The target is a DUF2157 domain-containing protein from a Desulfobacteraceae bacterium.

Target sequence: MIYDEEPMAESLDKQVERLLQEGTSKKAIFSRLRTEENQAKLLFLLNNKSPLFRRRKYMWVNLLLGAVLLAMTLRRLAAISAAGHFDFYLAADFIVPTINFYVLREIFRFHRTGYLFLTLLTCLSFLYRENRVLPDLGINIGMVVAAMYLYIRLFPKNERIS

Starting minibinder sequence: DDPDDPSAQFFAAQFELGMRMIELAKKYKKLKDAKDPDEDKIKEAEKQIEETKNAMIAVFLEYLAITIKEY

The predicted pose of the binder on its target:
């Protein structure tokens, strides 16, 4: 029996995160919170998050990945800040940094989507020559390798809930 | 879906500021291309573009602060 409801405004995301941090298994969380209306969202949330013990195990590798992404993005922002042009290209220059900052937070939250998007976007970035010259080539390859490594280690297939 | 979600607020702010930047850039181009350019209006448009650029950068820094605090 549940004695008290969660706060009325508490989202499903916050409920899932709280239960994961308490050590509740993903299967138990799914059984406990599932309704016919929220099933798709709940499956996504559970498969997008990693248990706390795995987050702690890979915390330093993840921090390094995030630091590299942050450093590269701050370099882009510094270049935009120094730009003296006043055309629509200035607005477009903010697109990549915006996506990178979103991905950065997903990485720092250990979300599956963070590693997927980082891998996809960095691989796509090789279409541009400036991303294929040293040292950026090495940094981008390193980020893809680290993102793929963390994806595999944080989200093993045998724990995926369907 | 959560209006208080930092990511939703971040994208909303960047979208609004980015659209304002595009509108100001179009205004700036028209002022520069005018037959008799008004230098006072051109300088005001440049100032508004710089303010919008700085506002976008400030939104990045606020989002970064939230990200670091969560980690």
């Amino acid at each position: 029996m549940i004695y008290d409801e969660e706060p009325m405004a508490e989202s499903l995301d916050k409920q899932v995160e709280r239960l994961l941090q308490e050590g509740t298994s993903k299967k138990a969380i799914f059984s406990r919170l599932r309704t016919e209306e929220n099933q798709a969202k709940l499956l996504f949330l559970l498969n997008n998050k990693s248990p706390l013990f795995r987050r702690r195990k890979y915390m330093w590798v993840n921090l390094l990945l995030g630091a590299v992404l942050l450093a590269m993005t701050l370099r882009r922002l510094a270049a935009i800040s120094a730009a003296g042009h006043f055309d629509f290209y200035l607005a477009a220059d903010f697109i990549v940094p915006t996506i990178n900052f979103y991905v950065l937070r997903e990485i720092f939250r250990f979300h599956r989507t963070g590693y997927l998007f980082l891998t996809l976007l960095t691989c796509l970035s090789f279409l541009y020559r400036e991303n294929r010259v040293l040292p950026d080539l090495g940094i981008n390859i390193g980020m893809v390798v680290a993102a793929m490594y963390l994806y595999i280690r944080l989200f093993p297939k045998n724990e995926r809930i369907s | 879906d959560d209006p208080d979600d930092p990511s939703a607020q971040f994208f909303a702010a960047q979208f609004e500021l980015g659209m304002r930047m595009i509108e100001l850039a179009k205004k700036y181009k028209k002022l520069k291309d005018a037959k008799d350019p008004d230098e006072d209006k051109i300088k005001e448009a440049e100032k508004q573009i710089e303010e919008t650029k700085n506002a976008m950068i400030a939104v990045f820094l606020e989002y970064l602060a939230i990200t670091i605090k969560e980690y």

All structures and binding effects here are computed estimates that only experiments could confirm.

## Candidate 1

Is the binder expected to keep, gain or lose binding with glutamine in place of its Phe60? It is likely to gain binding.

On the binder's second helix, phenylalanine lies against the target's Leu77, Phe94, Pro97, Thr98 and Phe101. Glutamine gives up Phe94 but hydrogen-bonds to Thr98, while binder Tyr71 loses a hydrogen bond to the backbone of target Met59. A slimmer, more flexible side chain may fit here better than a rigid ring. This design becomes the baseline.

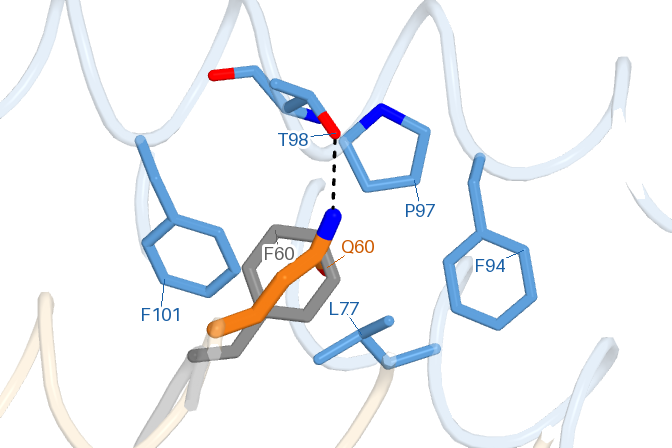
Glutamine (orange) in place of binder Phe60 (gray), with target Leu77, Phe94, Pro97, Thr98 and Phe101 in blue. Throughout, dashed lines are the polar contacts of just the one model drawn; the description keeps to bonds found in a majority of the models.

## Candidate 2

With arginine in place of binder Ala25, glutamate in place of Lys53 and aspartate in place of Glu70, is binding tightened or loosened? Greatly loosened, the prediction suggests.

Lys53 hydrogen-bonds to the target backbone at Ile80, Ser81 and Ala83, where a helix ends. Glutamate, which cannot donate such bonds, retains only a contact with target Phe94. Arginine loses alanine's close fit against target Asp87 and Phe88, while aspartate preserves the salt bridge to target Arg105. No single swap can be blamed, and the baseline stands.

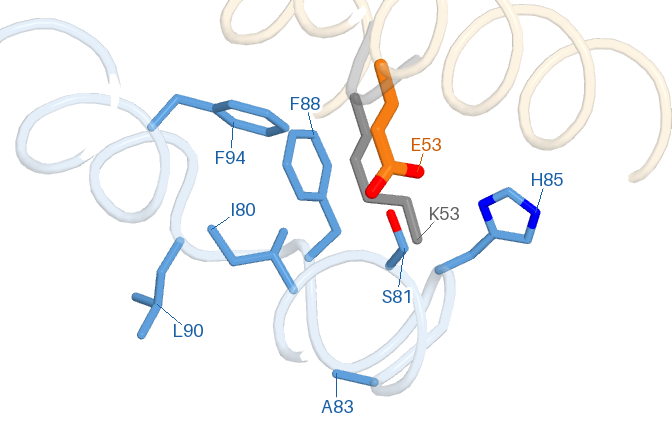
Glutamate in place of binder Lys53, near target Ile80, Ser81, Ala83 and Phe94.

## Candidate 3

What effect does isoleucine in place of binder Thr67 have? A neutral one: predicted binding is about the same.

Threonine, late in the second helix, touches target Arg105 and Phe108. The more hydrophobic isoleucine also reaches Phe101 and Leu104, but binder Tyr63 loses target Tyr102, perhaps offsetting the gain. The swap is dropped.

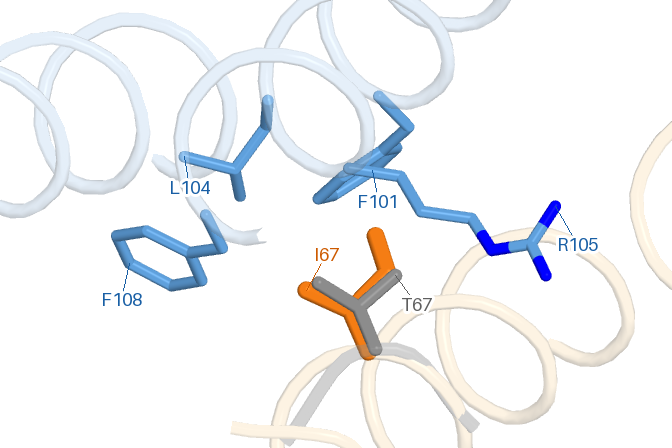
Isoleucine in place of binder Thr67, with target Phe101, Leu104, Arg105 and Phe108.

## Candidate 4

Should we expect methionine in place of binder Gln14 to keep, gain or lose binding? It is likely to keep it.

This first-helix glutamine hydrogen-bonds to target Thr98. Methionine still touches that residue and trades the bond for nonpolar contact with target Phe94, apparently an even exchange. The baseline keeps glutamine.

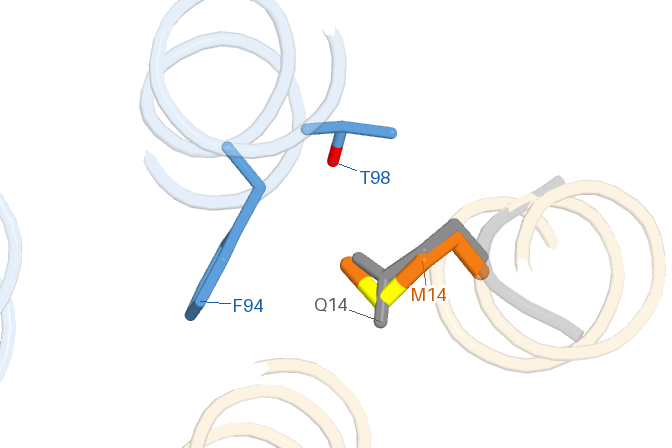
Methionine in place of binder Gln14, beside target Phe94 and Thr98.

## Candidate 5

Does binding tighten or loosen with tyrosine in place of binder Phe11, leucine in place of Lys53 and tryptophan in place of Tyr71? It is predicted to loosen sharply.

Tyrosine keeps the contacts with target Thr98 and Tyr102, and tryptophan, at the binder's tail, adds target Met59. Leucine still meets target Leu90 and Phe94 but loses lysine's hold on Ile80, Ser81 and Ala83. That is the most visible loss, though the larger rings could also be responsible. All three swaps are discarded.

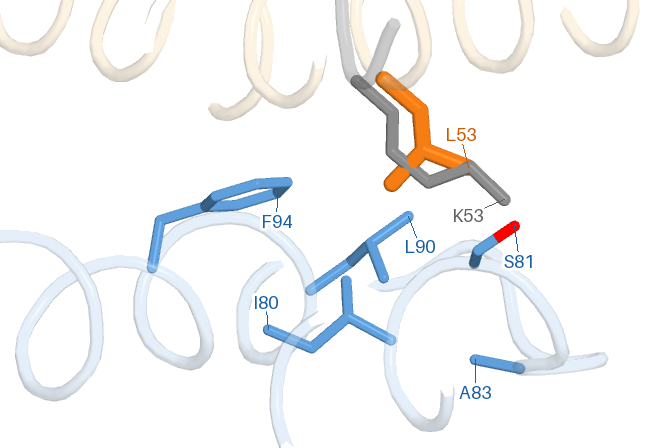
Leucine in place of binder Lys53, with target Ile80, Ser81, Ala83, Leu90 and Phe94.

## Candidate 6

What is the effect of serine in place of binder Asp1, isoleucine in place of Ala25 and phenylalanine in place of Tyr63? Favourable: predicted binding improves.

Serine loses the salt bridge from the binder's tip to target Lys41. Phenylalanine, like tyrosine, rests against target Phe101, Tyr102 and Arg105. Isoleucine keeps alanine's partners, target Asp87 and Phe88, and binder Ile22, Lys26 and Lys29 now join it around Phe88, with Ile22 leaving target Ala91.

Better burial of that loop's aromatic ring may explain the gain, although no swap is tested alone. All three enter the baseline.

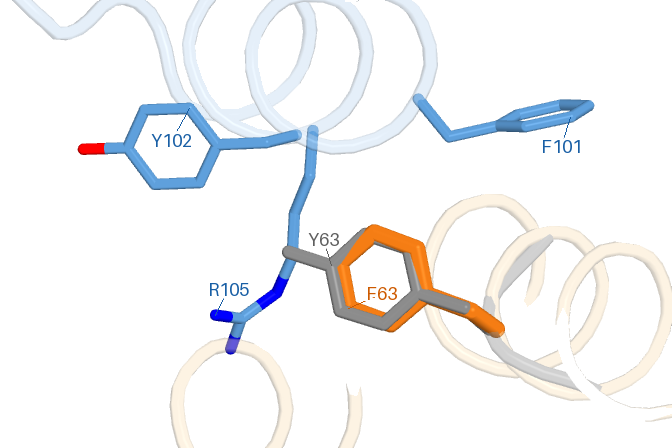
Phenylalanine in place of binder Tyr63, against target Phe101, Tyr102 and Arg105.

## Candidate 7

Is binding kept, gained or lost with glycine in place of binder Ile22? It is expected to be kept.

Lacking a side chain, glycine lets go of target Phe88, as do binder Lys26 and Lys29. These first-helix contacts therefore seem dispensable, which weakens them as an explanation for the previous gain. Ile22 stays.

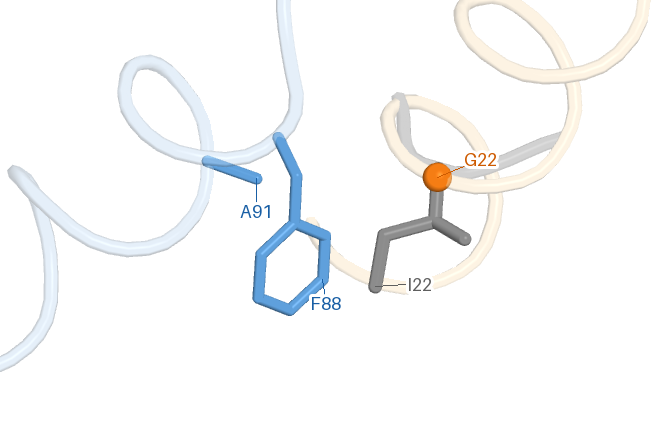
Glycine in place of binder Ile22, near target Phe88 and Ala91.

## Candidate 8

With valine in place of binder Lys53, serine in place of Gln60 and glycine in place of Thr67, is binding tightened or loosened? Seemingly neither, as modelled.

Valine loses lysine's backbone hydrogen bonds, serine touches only target Phe101, and glycine merely grazes target Arg105 and Arg109. Possibly in compensation, binder Gln14 hydrogen-bonds to target Thr98, while binder Met21 and Glu50 reach target Phe94 and Phe86, respectively. Losing lysine's bonds thus need not be costly in every setting. The baseline is unchanged.

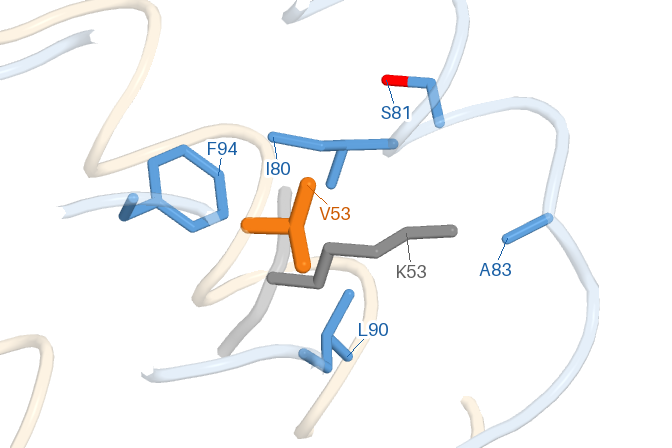
Valine in place of binder Lys53, with target Ile80, Ser81, Ala83, Leu90 and Phe94.

## Candidate 9

How does valine in place of binder Leu64 affect binding? The computed effect is neutral.

Both side chains reach target Leu70 and Phe101 from the second helix, so a shorter hydrophobic group appears sufficient for this nonpolar patch. The baseline retains leucine.

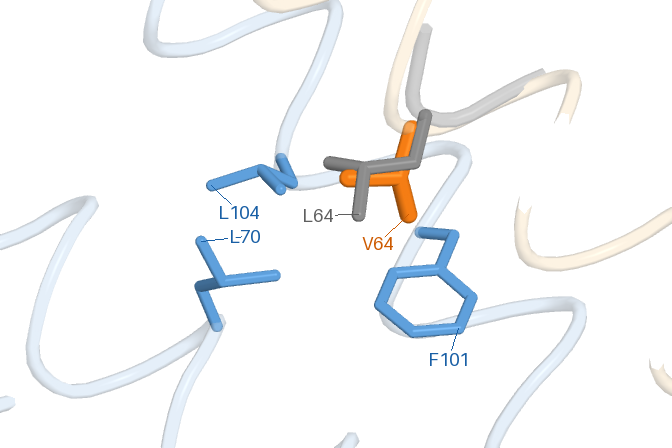
Valine in place of binder Leu64, near target Leu70, Phe101 and Leu104.

## Candidate 10

On the present baseline, is isoleucine in place of binder Thr67 expected to keep, gain or lose binding? It is likely to keep it.

As before, isoleucine adds target Phe101 and Leu104, while binder residue 63, now phenylalanine, loses target Tyr102. The same trade appears with either ring, and threonine remains.

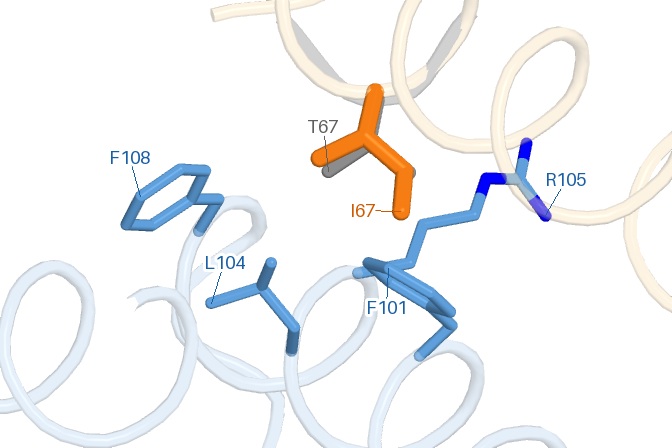
Isoleucine in place of binder Thr67, among target Phe101, Leu104, Arg105 and Phe108.

## Candidate 11

Does alanine in place of binder Ile22 tighten or loosen binding? Neither, by the look of the prediction.

Alanine's methyl group still touches target Phe88, though binder Lys26 and Lys29 no longer do. As with glycine, bulk at position 22 seems unnecessary. The swap is set aside.

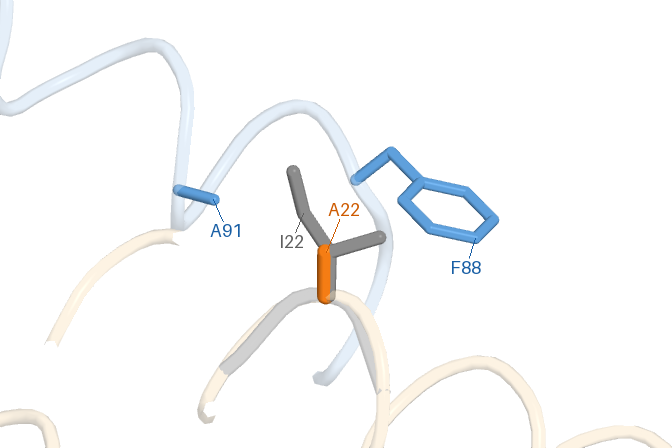
Alanine in place of binder Ile22, near target Phe88 and Ala91.

## Candidate 12

What does asparagine in place of binder Gln60 do? Little: modelled binding is essentially unaltered.

The shorter amide keeps target Leu77 and Phe101 but loses Pro97 and the hydrogen bond to Thr98. Binder Gln14 bonds to that threonine instead, possibly making up the difference. Gln60 stays.

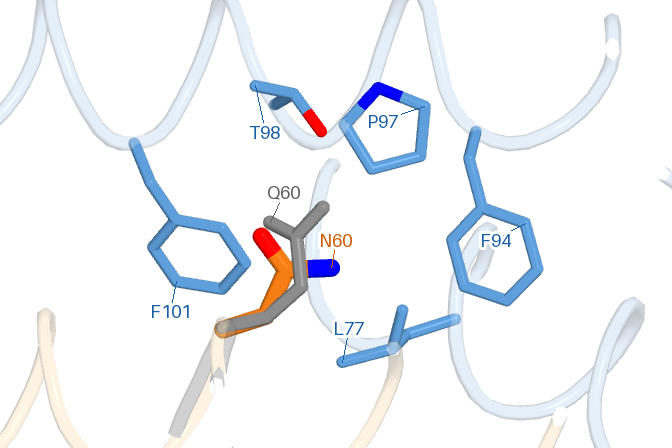
Asparagine in place of binder Gln60, with target Leu77, Phe94, Pro97, Thr98 and Phe101.

## Candidate 13

Would isoleucine in place of binder Met21 keep, gain or lose binding? It is predicted to keep it.

From the first helix, flexible methionine and branched isoleucine both cover target Leu90 and Ala91, suggesting that hydrophobic character matters more here than exact shape. The baseline stands.

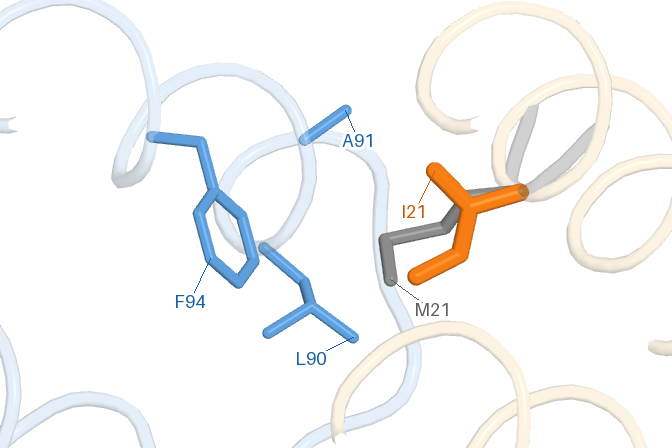
Isoleucine in place of binder Met21, beside target Leu90, Ala91 and Phe94.

## Candidate 14

Is binding tightened or loosened by serine in place of binder Ile25, glutamine in place of Glu46 and leucine in place of Ile57? Seemingly neither, as computed.

Serine's hydroxyl hydrogen-bonds to the target backbone at Phe86 and Asp87, but binder positions 25, 26 and 29 lose target Phe88. On the second helix, glutamine keeps target Phe86, and leucine adds target Leu77 to Ser81 and Phe94. Gains and losses may cancel, and none of the swaps is carried forward.

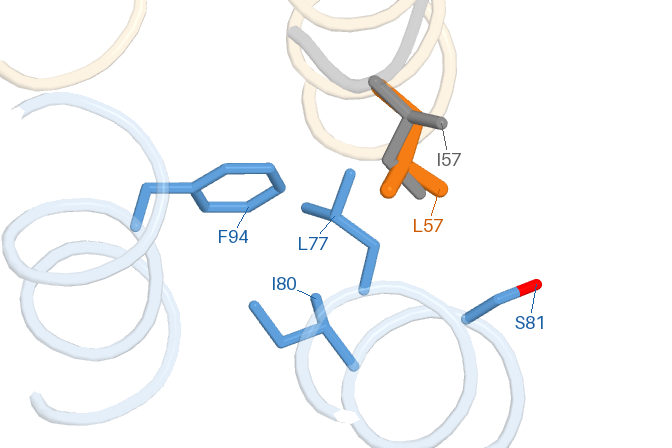
Leucine in place of binder Ile57, with target Leu77, Ile80, Ser81 and Phe94.

## Candidate 15

How would you characterise the effect of methionine in place of binder Gln60? Neutral: predicted binding holds steady.

Methionine touches the same target residues as the original phenylalanine, including Phe94, and binder Gln14 takes over the hydrogen bond to target Thr98. Position 60 evidently need not be polar, so the first gain may owe more to removing the ring. The baseline keeps glutamine.

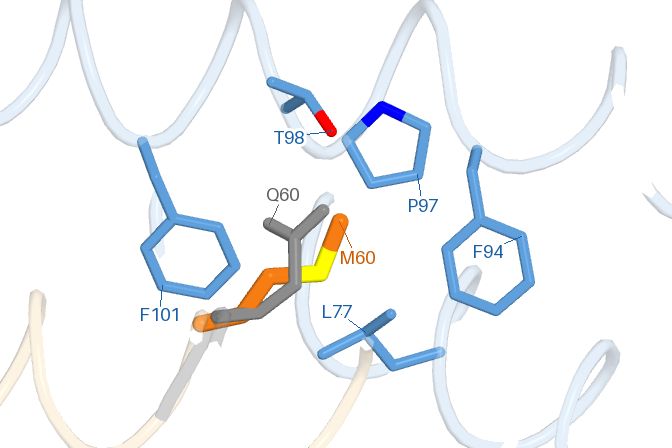
Methionine in place of binder Gln60, among target Leu77, Phe94, Pro97, Thr98 and Phe101.

## Candidate 16

With isoleucine in place of its Gln14, is the binder expected to keep, gain or lose binding? It is likely to keep it.

In this baseline, Gln14 leans on target Thr98 without a hydrogen bond, a contact that nonpolar isoleucine also supplies. The swap is not adopted.

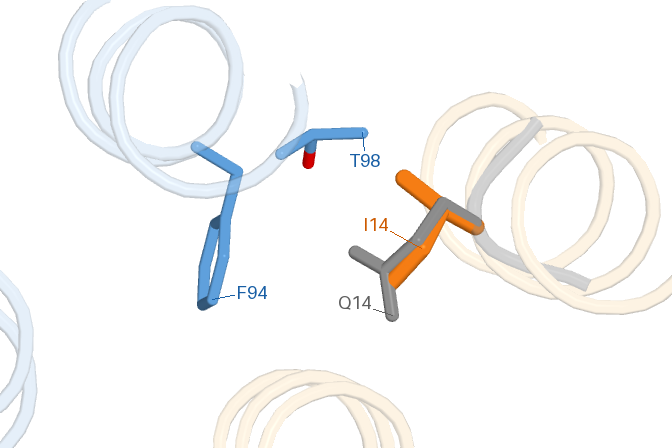
Isoleucine in place of binder Gln14, beside target Phe94 and Thr98.

## Candidate 17

With leucine in place of binder Phe11, is binding tightened or loosened? Neither, according to the prediction.

The first-helix phenylalanine spans target Thr98 and Tyr102, whereas the smaller leucine meets only Tyr102. The lost contact seems to matter little, and the baseline stays as it is.

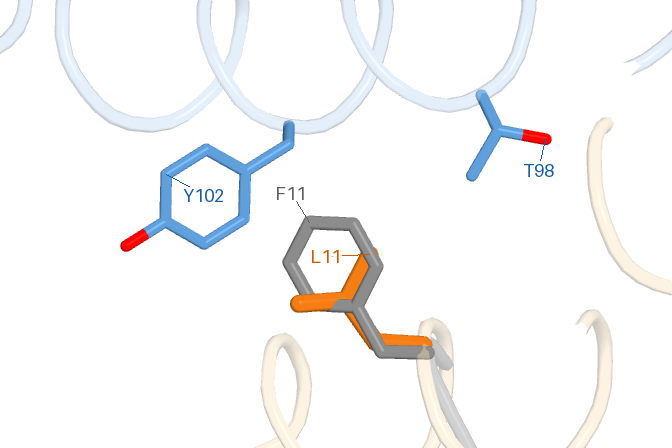
Leucine in place of binder Phe11, with target Thr98 and Tyr102.

## What the target wants

The best design overall is candidate 6, predicted to bind better than the start. It carries serine in place of Asp1, isoleucine in place of Ala25, glutamine in place of Phe60 and phenylalanine in place of Tyr63, and its interface is modelled with confidence.

Final sequence: SDPDDPSAQFFAAQFELGMRMIELIKKYKKLKDAKDPDEDKIKEAEKQIEETKNAMIAVQLEFLAITIKEY

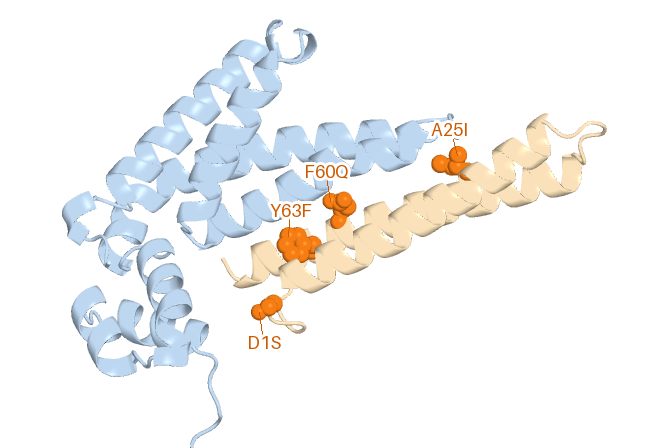
The final complex, with the target pale blue, the binder pale orange and the changed side chains as orange spheres.

The predictions favour two helices covering a largely hydrophobic target surface. Binder Phe10, Phe11, Phe63 and Leu64 gather around target Thr98, Phe101 and Tyr102, while binder Met21, Met56 and Ile57 cover target Leu90, Ala91 and Phe94. Other hydrophobic side chains serve about equally well at binder positions 11, 21 and 64, and making 14 or 67 more hydrophobic brings no predicted gain. Target Arg105 takes polar partners: salt bridges from binder Asp5 and Glu70, and a hydrogen bond from binder Ser7.

At binder position 60, the predictions favour glutamine over phenylalanine, with asparagine and methionine about as good as glutamine. They favour Ser1, Ile25 and Phe63 as a set, and accept small residues at 22. They disfavour the combinations containing glutamate or leucine at 53. Although a combination with valine there is tolerated, the cautious choice is to keep Lys53, whose carbon chain lies against target Leu90 and Phe94 and whose amine bonds to the target backbone.